# Side-chain swaps in a nanobody against janus-A

The target is sex-regulated protein janus-A from Drosophila simulans. The site spans several strands, their neighbouring loops and a few helix residues, mixing charged side chains with aromatic and aliphatic ones.

Target sequence: MNRFQLLSKGLRLIHKMSEEALAGVPLVHISPEGIFKYVMINVIDGGDASKAVIRGFADCTWHADIFEREEEVFKKLGLRAECPGGGRIEHNPDKKYLKVYGYSQGFGKADHAQTKRILATKYPDYTIEISDEGY

Starting nanobody (VHH): QVQLQESGGGLVQPGGSLRLSCAASGFTLSDGNTYWVRQAPGEGREWVSVITPRRGYKYYADSVKGRFTIARDNVKNTLYLLMDSLKSDDTAVYYCAAISRNSPDDDTFDHWGQGTQVTVSS

Computed backbone of the complex, before any changes:
Amino acid sequence: MNRFQLLSKGLRLIHKMSEEALAGVPLVHISPEGIFKYVMINVIDGGDASKAVIRGFADCTWHADIFEREEEVFKKLGLRAECPGGGRIEHNPDKKYLKVYGYSQGFGKADHAQTKRILATKYPDYTIEISDEGY
Amino acid sequence: QVQLQESGGGLVQPGGSLRLSCAASGFTLSDGNTYWVRQAPGEGREWVSVITPRRGYKYYADSVKGRFTIARDNVKNTLYLLMDSLKSDDTAVYYCAAISRNSPDDDTFDHWGQGTQVTVSS
Repeated sequence: MNRFQLLSKGLRLIHKMSEEALAGVPLVHISPEGIFKYVMINVIDGGDASKAVIRGFADCTWHADIFEREEEVFKKLGLRAECPGGGRIEHNPDKKYLKVYGYSQGFGKADHAQTKRILATKYPDYTIEISDEGY
Repeated sequence: QVQLQESGGGLVQPGGSLRLSCAASGFTLSDGNTYWVRQAPGEGREWVSVITPRRGYKYYADSVKGRFTIARDNVKNTLYLLMDSLKSDDTAVYYCAAISRNSPDDDTFDHWGQGTQVTVSS
């Protein structure tokens, strides 16, 4: 096997590893309760396949904190990340209710309709409201 | 309309304890996330702890985990920070802050207190 064939096999293995890592990234990881900032993140593997995921945490006070925390996790998995926007989520588990609204001054407004569709994969029995009217 | 008033700060020796209080009016603390945030001299503001509305999940910065306890009294509408094993690095102005539904913009927090000084020195 020549040097070009070895390099080609190595590149295919790296892309396959990142593909498997992307498949394992959860679509939704948000705080179990409260009103908190959220971001949508496009997570991208070495072959340029991507997955949109929702992240929001009560212990992150800035949209950038959420993205930076998650980007570090994805980087360790060999994945890239981009933030197309954010907002806020209200999560009331007692009422099985989510509201997705607002925007991030730094990242812009996320596509809240897309966020609702993604949230429904984890919360299929929830009422999920969106608002595009800002805050 | 909304007012958050901190109290309970002071001078304490290393290893000592303090209880900070934040009395709220015009805002029900159990309706949103409520926070303790601190600012040391010459530094930016640092998140310390948060408690969520109804179920009261509690989170702490790594620097205070195991030493500080956040608590909320819904009857008195008061937020507390119980501070044990204080270190000189805990010297700061401590603020309570809130995120609620009816924010007028994308500020970090919708409401802030005036702050209370905690000084840990020998």

Every structure and outcome here is computed rather than measured, so treat each as a plausible guess. Numbering is sequential along each chain, not by an antibody scheme. Swaps are always in the binder, and each variant is built on and compared with the best design so far, the current lead.

## D106->G

In CDR3, D106 forms a salt bridge with target K37, hydrogen-bonds to target Q105 and Y135, and lies against target Y103 and S104. How's predicted binding affected by D106->G?

Prediction: It isn't, really, and the lead stays. Glycine only grazes this patch, while binder G56 gains a backbone hydrogen bond to target E33. The aspartate's bonds may only just repay the cost of shedding its water.

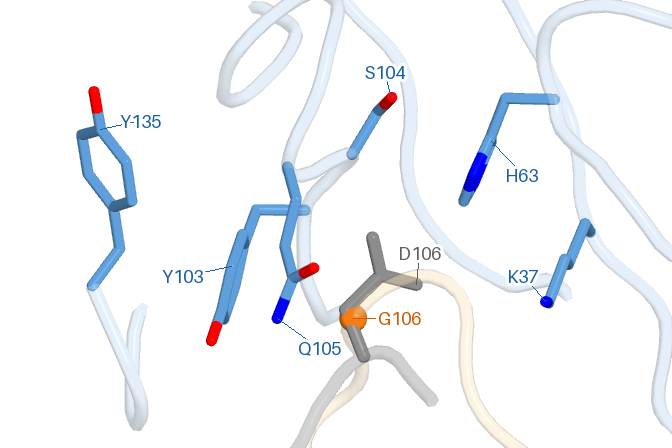
D106->G near target K37, H63, Y103, S104, Q105 and Y135, with the old side chain gray, the new one orange and target residues blue. The close-ups each come from a single predicted structure, whose polar contacts are dashed; the text follows the consensus of the predictions, so the two can differ.

## S103->R and D105->S

Both CDR3 residues only brush target R88 and Y135. Do S103->R and D105->S do anything to modelled binding at all?

Prediction: Not really, the pair is neutral and is not kept. Both new residues hydrogen-bond to target R88 through their backbones, which requires no particular side chain.

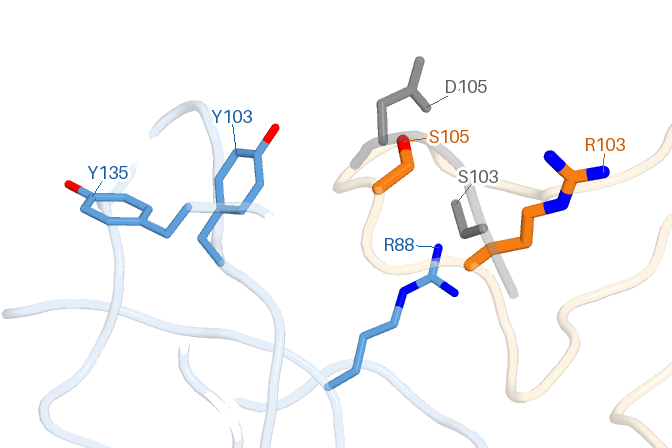
S103->R and D105->S with target R88, Y103 and Y135.

## P104->S and T108->Y

In CDR3, P104 skims target Y135, and T108 rests on target T61 and W62. Is the variant with P104->S and T108->Y expected to bind worse than the current lead?

Prediction: No, it is better, and it becomes the lead. S104 lightly meets target G102, Y103, E133 and G134, while Y108 keeps threonine's partners. An aromatic ring may cover target W62 better, or losing proline may relax the loop, but neither swap is tested alone.

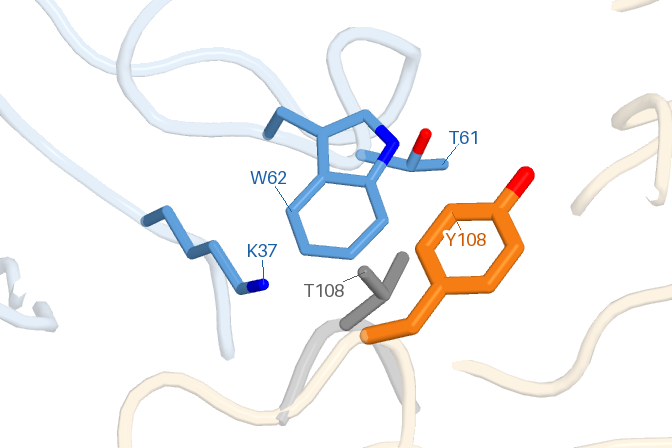
T108->Y with target K37, T61 and W62.

## S103->K

The backbone of S103 in CDR3 now hydrogen-bonds to target R88. How's computed binding affected by S103->K?

Prediction: Negatively, in all likelihood, so serine stays. Lysine keeps the bond and a few contacts appear elsewhere, so the contacts don't explain the result. Charge repulsion is a doubtful reason, since arginine is tolerated here alongside D105->S.

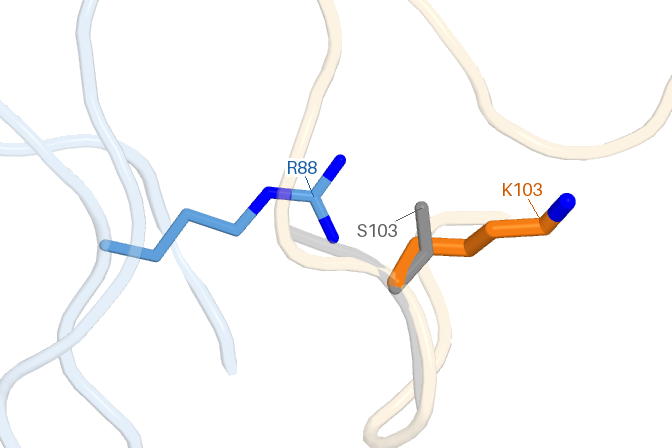
S103->K with target R88.

## R55->L and I99->L

R55 in CDR2 forms a salt bridge with target D94, touches target P93 and E33, and bonds to the latter through its backbone. I99 in CDR3 leans on target I35. Do R55->L and I99->L do anything to predicted binding?

Prediction: Yes, they strengthen it, and both carry forward. L55 keeps only the contacts with target E33, which also gains a backbone bond from binder R54. L99 sits loosely by target I35, K37 and R88. These contacts don't readily explain the gain.

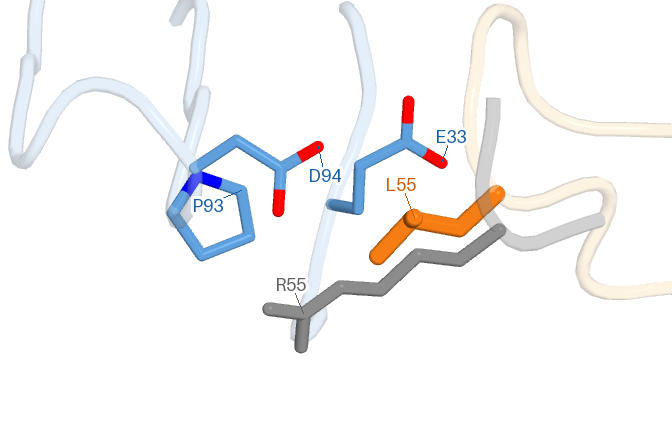
R55->L with target E33, P93 and D94.

## Y35->I and R101->E

Y35 in CDR1 hydrogen-bonds to the backbone of target A58 and touches target T61. R101 in CDR3 has a salt bridge to target E90 and a backbone bond to target Y101. Is the variant with Y35->I and R101->E predicted to bind worse than the current lead?

Prediction: Yes, far worse, and it is dropped. The binder can no longer be placed reliably. Isoleucine lacks tyrosine's hydroxyl, and glutamate would face a like charge at target E90, so either could be responsible.

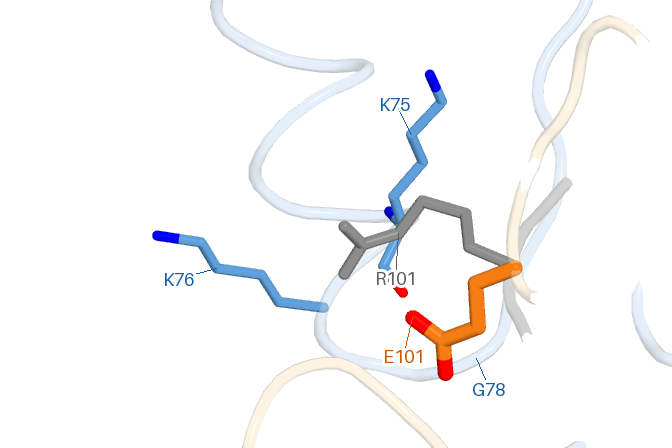
R101->E with target K75, K76 and G78, the old binder laid onto the new pose.

## L55->R

L55 in CDR2 touches target E33 and bonds to it through the backbone. How's modelled binding affected by the reversal L55->R?

Prediction: Positively, though slightly, making this the lead. Arginine regains target P93 and the salt bridge to target D94, which probably suits this acidic edge, and binder L99 settles against target I35. The earlier paired gain therefore appears to come from I99->L.

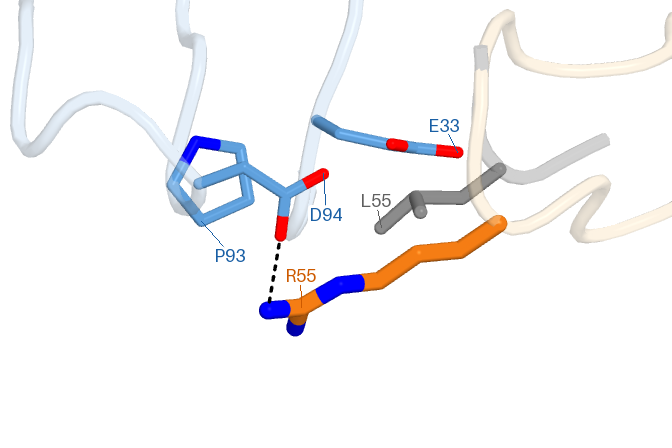
L55->R with target E33, P93 and D94.

## S103->I

In this lead, S103 in CDR3 makes only glancing contact with target R88 and Y101. Does S103->I do anything to computed binding at all?

Prediction: Not really, it's neutral, and serine stays. Isoleucine lies against target Y101 and G134, but binder R101 and D105 each lose a backbone bond, perhaps cancelling the benefit.

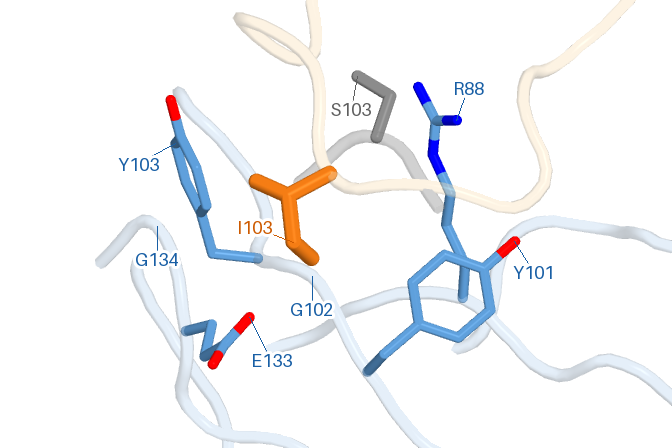
S103->I with target R88, Y101, G102, Y103, E133 and G134.

## G32->V

G32 in CDR1 hardly reaches target I35. Is the G32->V variant expected to bind worse than the current lead?

Prediction: No, it is equivalent, and the lead is unchanged. Valine adds nonpolar contact with target I35, possibly offset as binder R101 loses packing against target E90 and its bond to target K99.

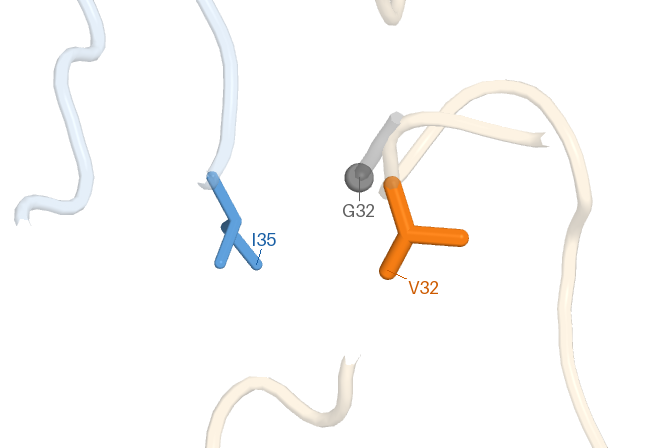
G32->V with target I35.

## N102->R and D106->L

In CDR3, N102 grazes target K99, while D106 lies along target Y103 to Q105 and hydrogen-bonds to target H63 and Q105. How's predicted binding affected by N102->R with D106->L?

Prediction: Negatively, by a wide margin, so neither is kept. R102 makes a backbone bond to target R88, and L106 merely brushes target Q105. Since glycine is tolerated at binder position 106, losing aspartate seems an insufficient reason. Leucine may fit this polar patch poorly, or arginine may be unwelcome near target K99 and R88.

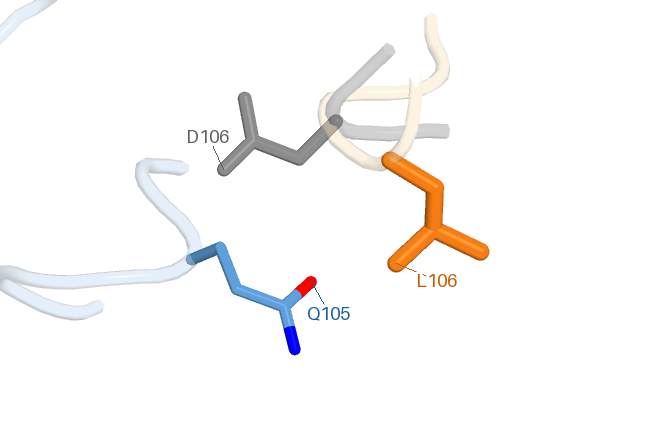
D106->L with target Q105, the old binder laid onto the new pose.

## L99->D and F109->S

In CDR3, L99 nestles against target I35, F36 and K37, and F109 rests on target T61. Do L99->D and F109->S do anything to modelled binding?

Prediction: Yes, they weaken it greatly and are discarded. The binder takes a different pose, where D99 pairs with target R88 and touches target Y135, and S109 has no lasting contact. Removing two hydrophobic side chains probably undermines the original fit.

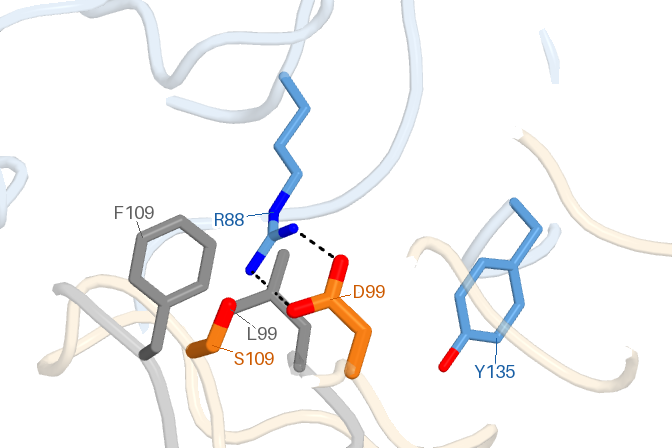
L99->D and F109->S with target R88 and Y135, the old binder laid onto the new pose.

## Y57->M

Y57 in CDR2 covers target P32 and E33. Is the Y57->M variant predicted to bind worse than the current lead?

Prediction: No, it is equivalent, and tyrosine stays. Methionine keeps only the contact with target P32, suggesting that a nonpolar surface against this proline is enough.

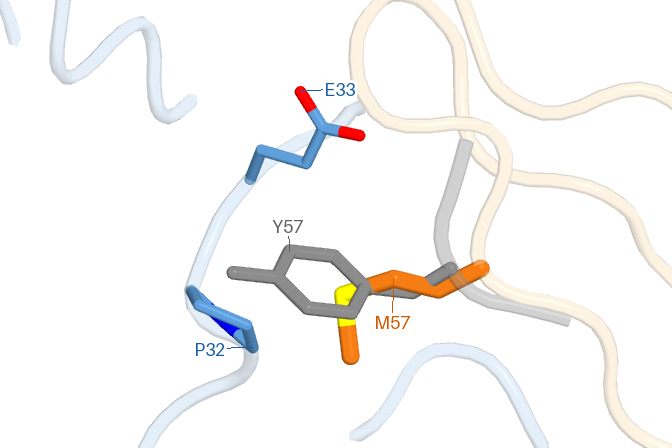
Y57->M with target P32 and E33.

## P53->A and S100->G

P53 in CDR2 sits against target E33 and G34, and S100 in CDR3 makes backbone bonds to target R88 and Y101. How's computed binding affected by P53->A with S100->G?

Prediction: Positively, by a little, and both join the lead. A53 still touches target E33 and adds a backbone bond to it, while G100 keeps both of serine's bonds. Alanine offers a backbone NH that proline lacks, and glycine may ease the loop's turn, so either could help.

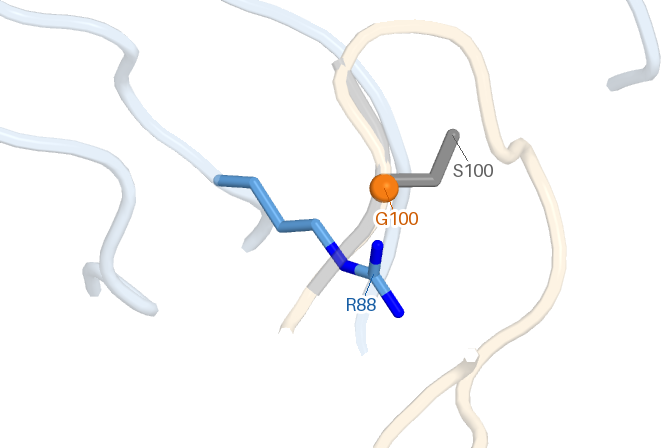
S100->G with target R88.

## Y108->W and F109->Q

In CDR3, Y108 lies on target T61 and W62 and hydrogen-bonds to target T61 and K37. Its neighbour F109 also meets target T61. Do Y108->W and F109->Q do anything to predicted binding?

Prediction: Yes, they weaken it severely, and the lead stands. No dependable pose emerges. Tryptophan may be too bulky and lacks the hydroxyl, while glutamine may remove needed hydrophobic support.

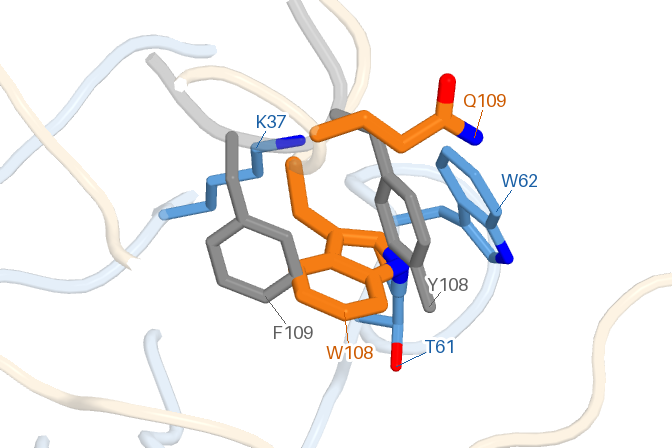
Y108->W and F109->Q with target K37, T61 and W62.

## T52->R and D105->E

T52 in CDR2 touches and hydrogen-bonds to target E33, while D105 in CDR3 skims target R88 and Y103. Is the variant with T52->R and D105->E expected to bind worse than the current lead?

Prediction: Yes, much worse, and it is set aside. Its placement is uncertain. Despite an attractive charge, arginine may be too long to replace threonine beside target E33, though D105->E could also contribute.

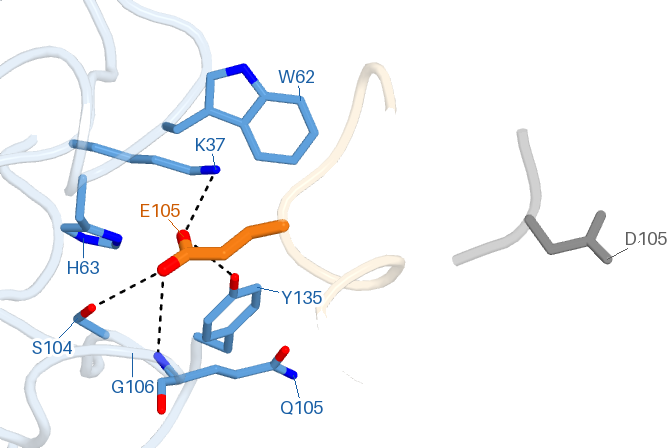
D105->E with target K37, W62, H63, Q105 and Y135, the old binder laid onto the new pose.

## Y57->H and S103->M

Y57 in CDR2 rests on target P32, and S103 in CDR3 lightly meets target R88, Y101 and G102. How's modelled binding affected by Y57->H with S103->M?

Prediction: Very negatively, and both are dropped. There is no trustworthy pose to explain why. Both positions tolerate other swaps, but the more polar histidine may suit target P32 less well than tyrosine or methionine.

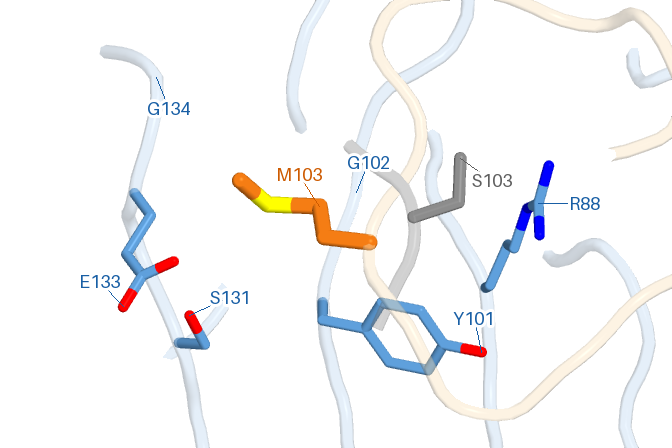
S103->M with target R88, Y101, G102, S131, E133 and G134.

## R101->I and S104->W

In CDR3, R101 touches target I35, pairs with target E90 and makes a backbone bond to target K99. Binder S104 brushes target Y103 and E133 to Y135. Do R101->I and S104->W do anything to computed binding?

Prediction: Yes, they weaken it sharply and are not kept. The binder finds no convincing position. Isoleucine cannot form the salt bridge, and tryptophan may crowd the target's C-terminal end.

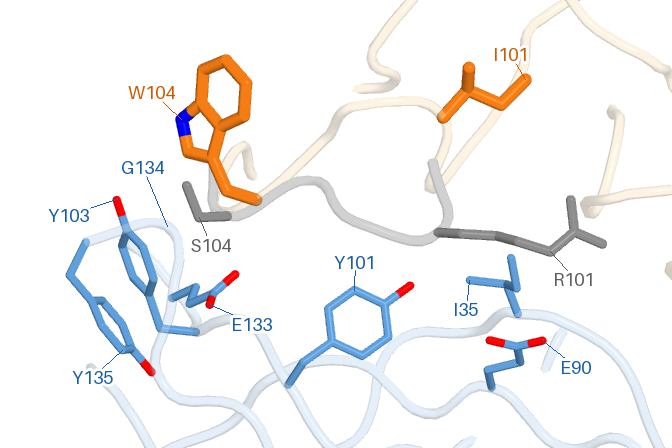
R101->I and S104->W with target I35, E90, Y101, Y103 and E133 to Y135.

## V50->L and S104->N

V50 in CDR2 contacts target A58, while S104 in CDR3 sits loosely by target Y103 and E133 to Y135. Is the variant with V50->L and S104->N predicted to bind worse than the current lead?

Prediction: No, it is equivalent, and the lead stays. L50 also reaches target D59, and N104 hydrogen-bonds to the backbones of target G102 and E133. Binder D106 and Y108 lose contacts, so the loop may be trading one grip for another.

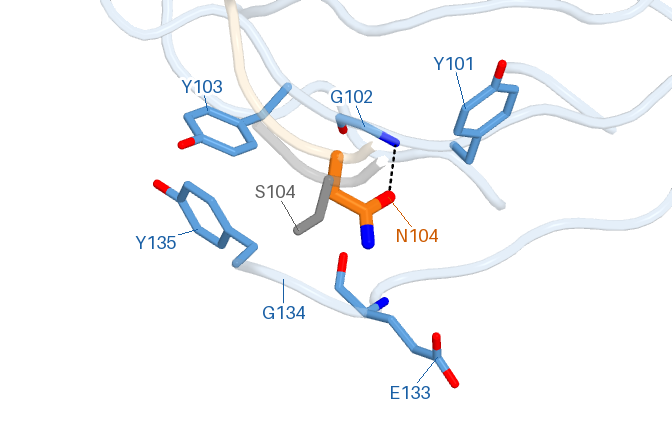
S104->N with target Y101 to Y103 and E133 to Y135.

## V50->Q and N102->Q

V50 in CDR2 leans on target A58, and N102 in CDR3 hydrogen-bonds to target K99. How's predicted binding affected by V50->Q with N102->Q?

Prediction: Negatively, and heavily so, leaving the lead unchanged. The pose becomes unreliable. Glutamine may bury a polar group where valine and leucine both fit, or its extra length may spoil the bond to target K99.

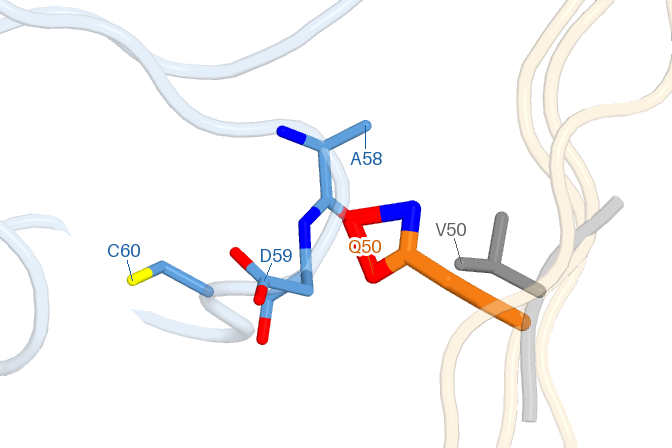
V50->Q with target A58, D59 and C60.

## Which design comes out best?

The best design carries P53->A, I99->L, S100->G, P104->S and T108->Y. It is predicted to bind far better than the start, with a confidently modelled interface.

Final sequence: QVQLQESGGGLVQPGGSLRLSCAASGFTLSDGNTYWVRQAPGEGREWVSVITARRGYKYYADSVKGRFTIARDNVKNTLYLLMDSLKSDDTAVYYCAALGRNSSDDDYFDHWGQGTQVTVSS

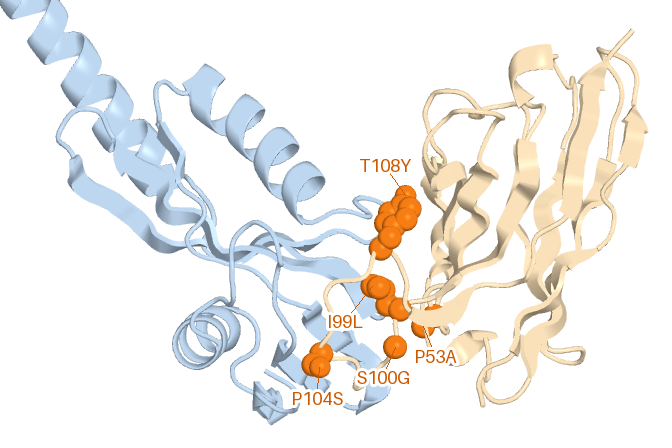
The final complex, with the target pale blue, the binder pale orange and side chains that differ from the start as orange spheres.

## What does this target want from a binder?

The predictions favor a CDR2 that wraps target E33 in hydrogen bonds, from the small hydroxyl side chain of binder T52 and the backbone of positions 53 to 56. Arginine at 55, reaching target D94, is slightly preferred to leucine. Tyrosine or methionine at 57 covers target P32.

They also favor hydrophobic support: leucine at binder position 99 against target I35 to K37, valine or leucine at 50 against target A58, and the binder aromatics Y35, W47, Y108 and F109 around target T61. Polar partners surround these, with binder R101 at target E90, binder N102 at target K99 and binder D110 at target R88. Small residues suffice at binder positions 100, 103 and 104, and extra contacts from 32, 103 or 104 bring no clear predicted gain.

The predictions argue against polar replacements at binder positions 50, 99 and 109, removing R101 or Y35, enlarging 52, 102 or Y108, and placing leucine at 106 or histidine at 57. Every large loss comes from a paired swap, so each of these warnings is an inference about which partner matters.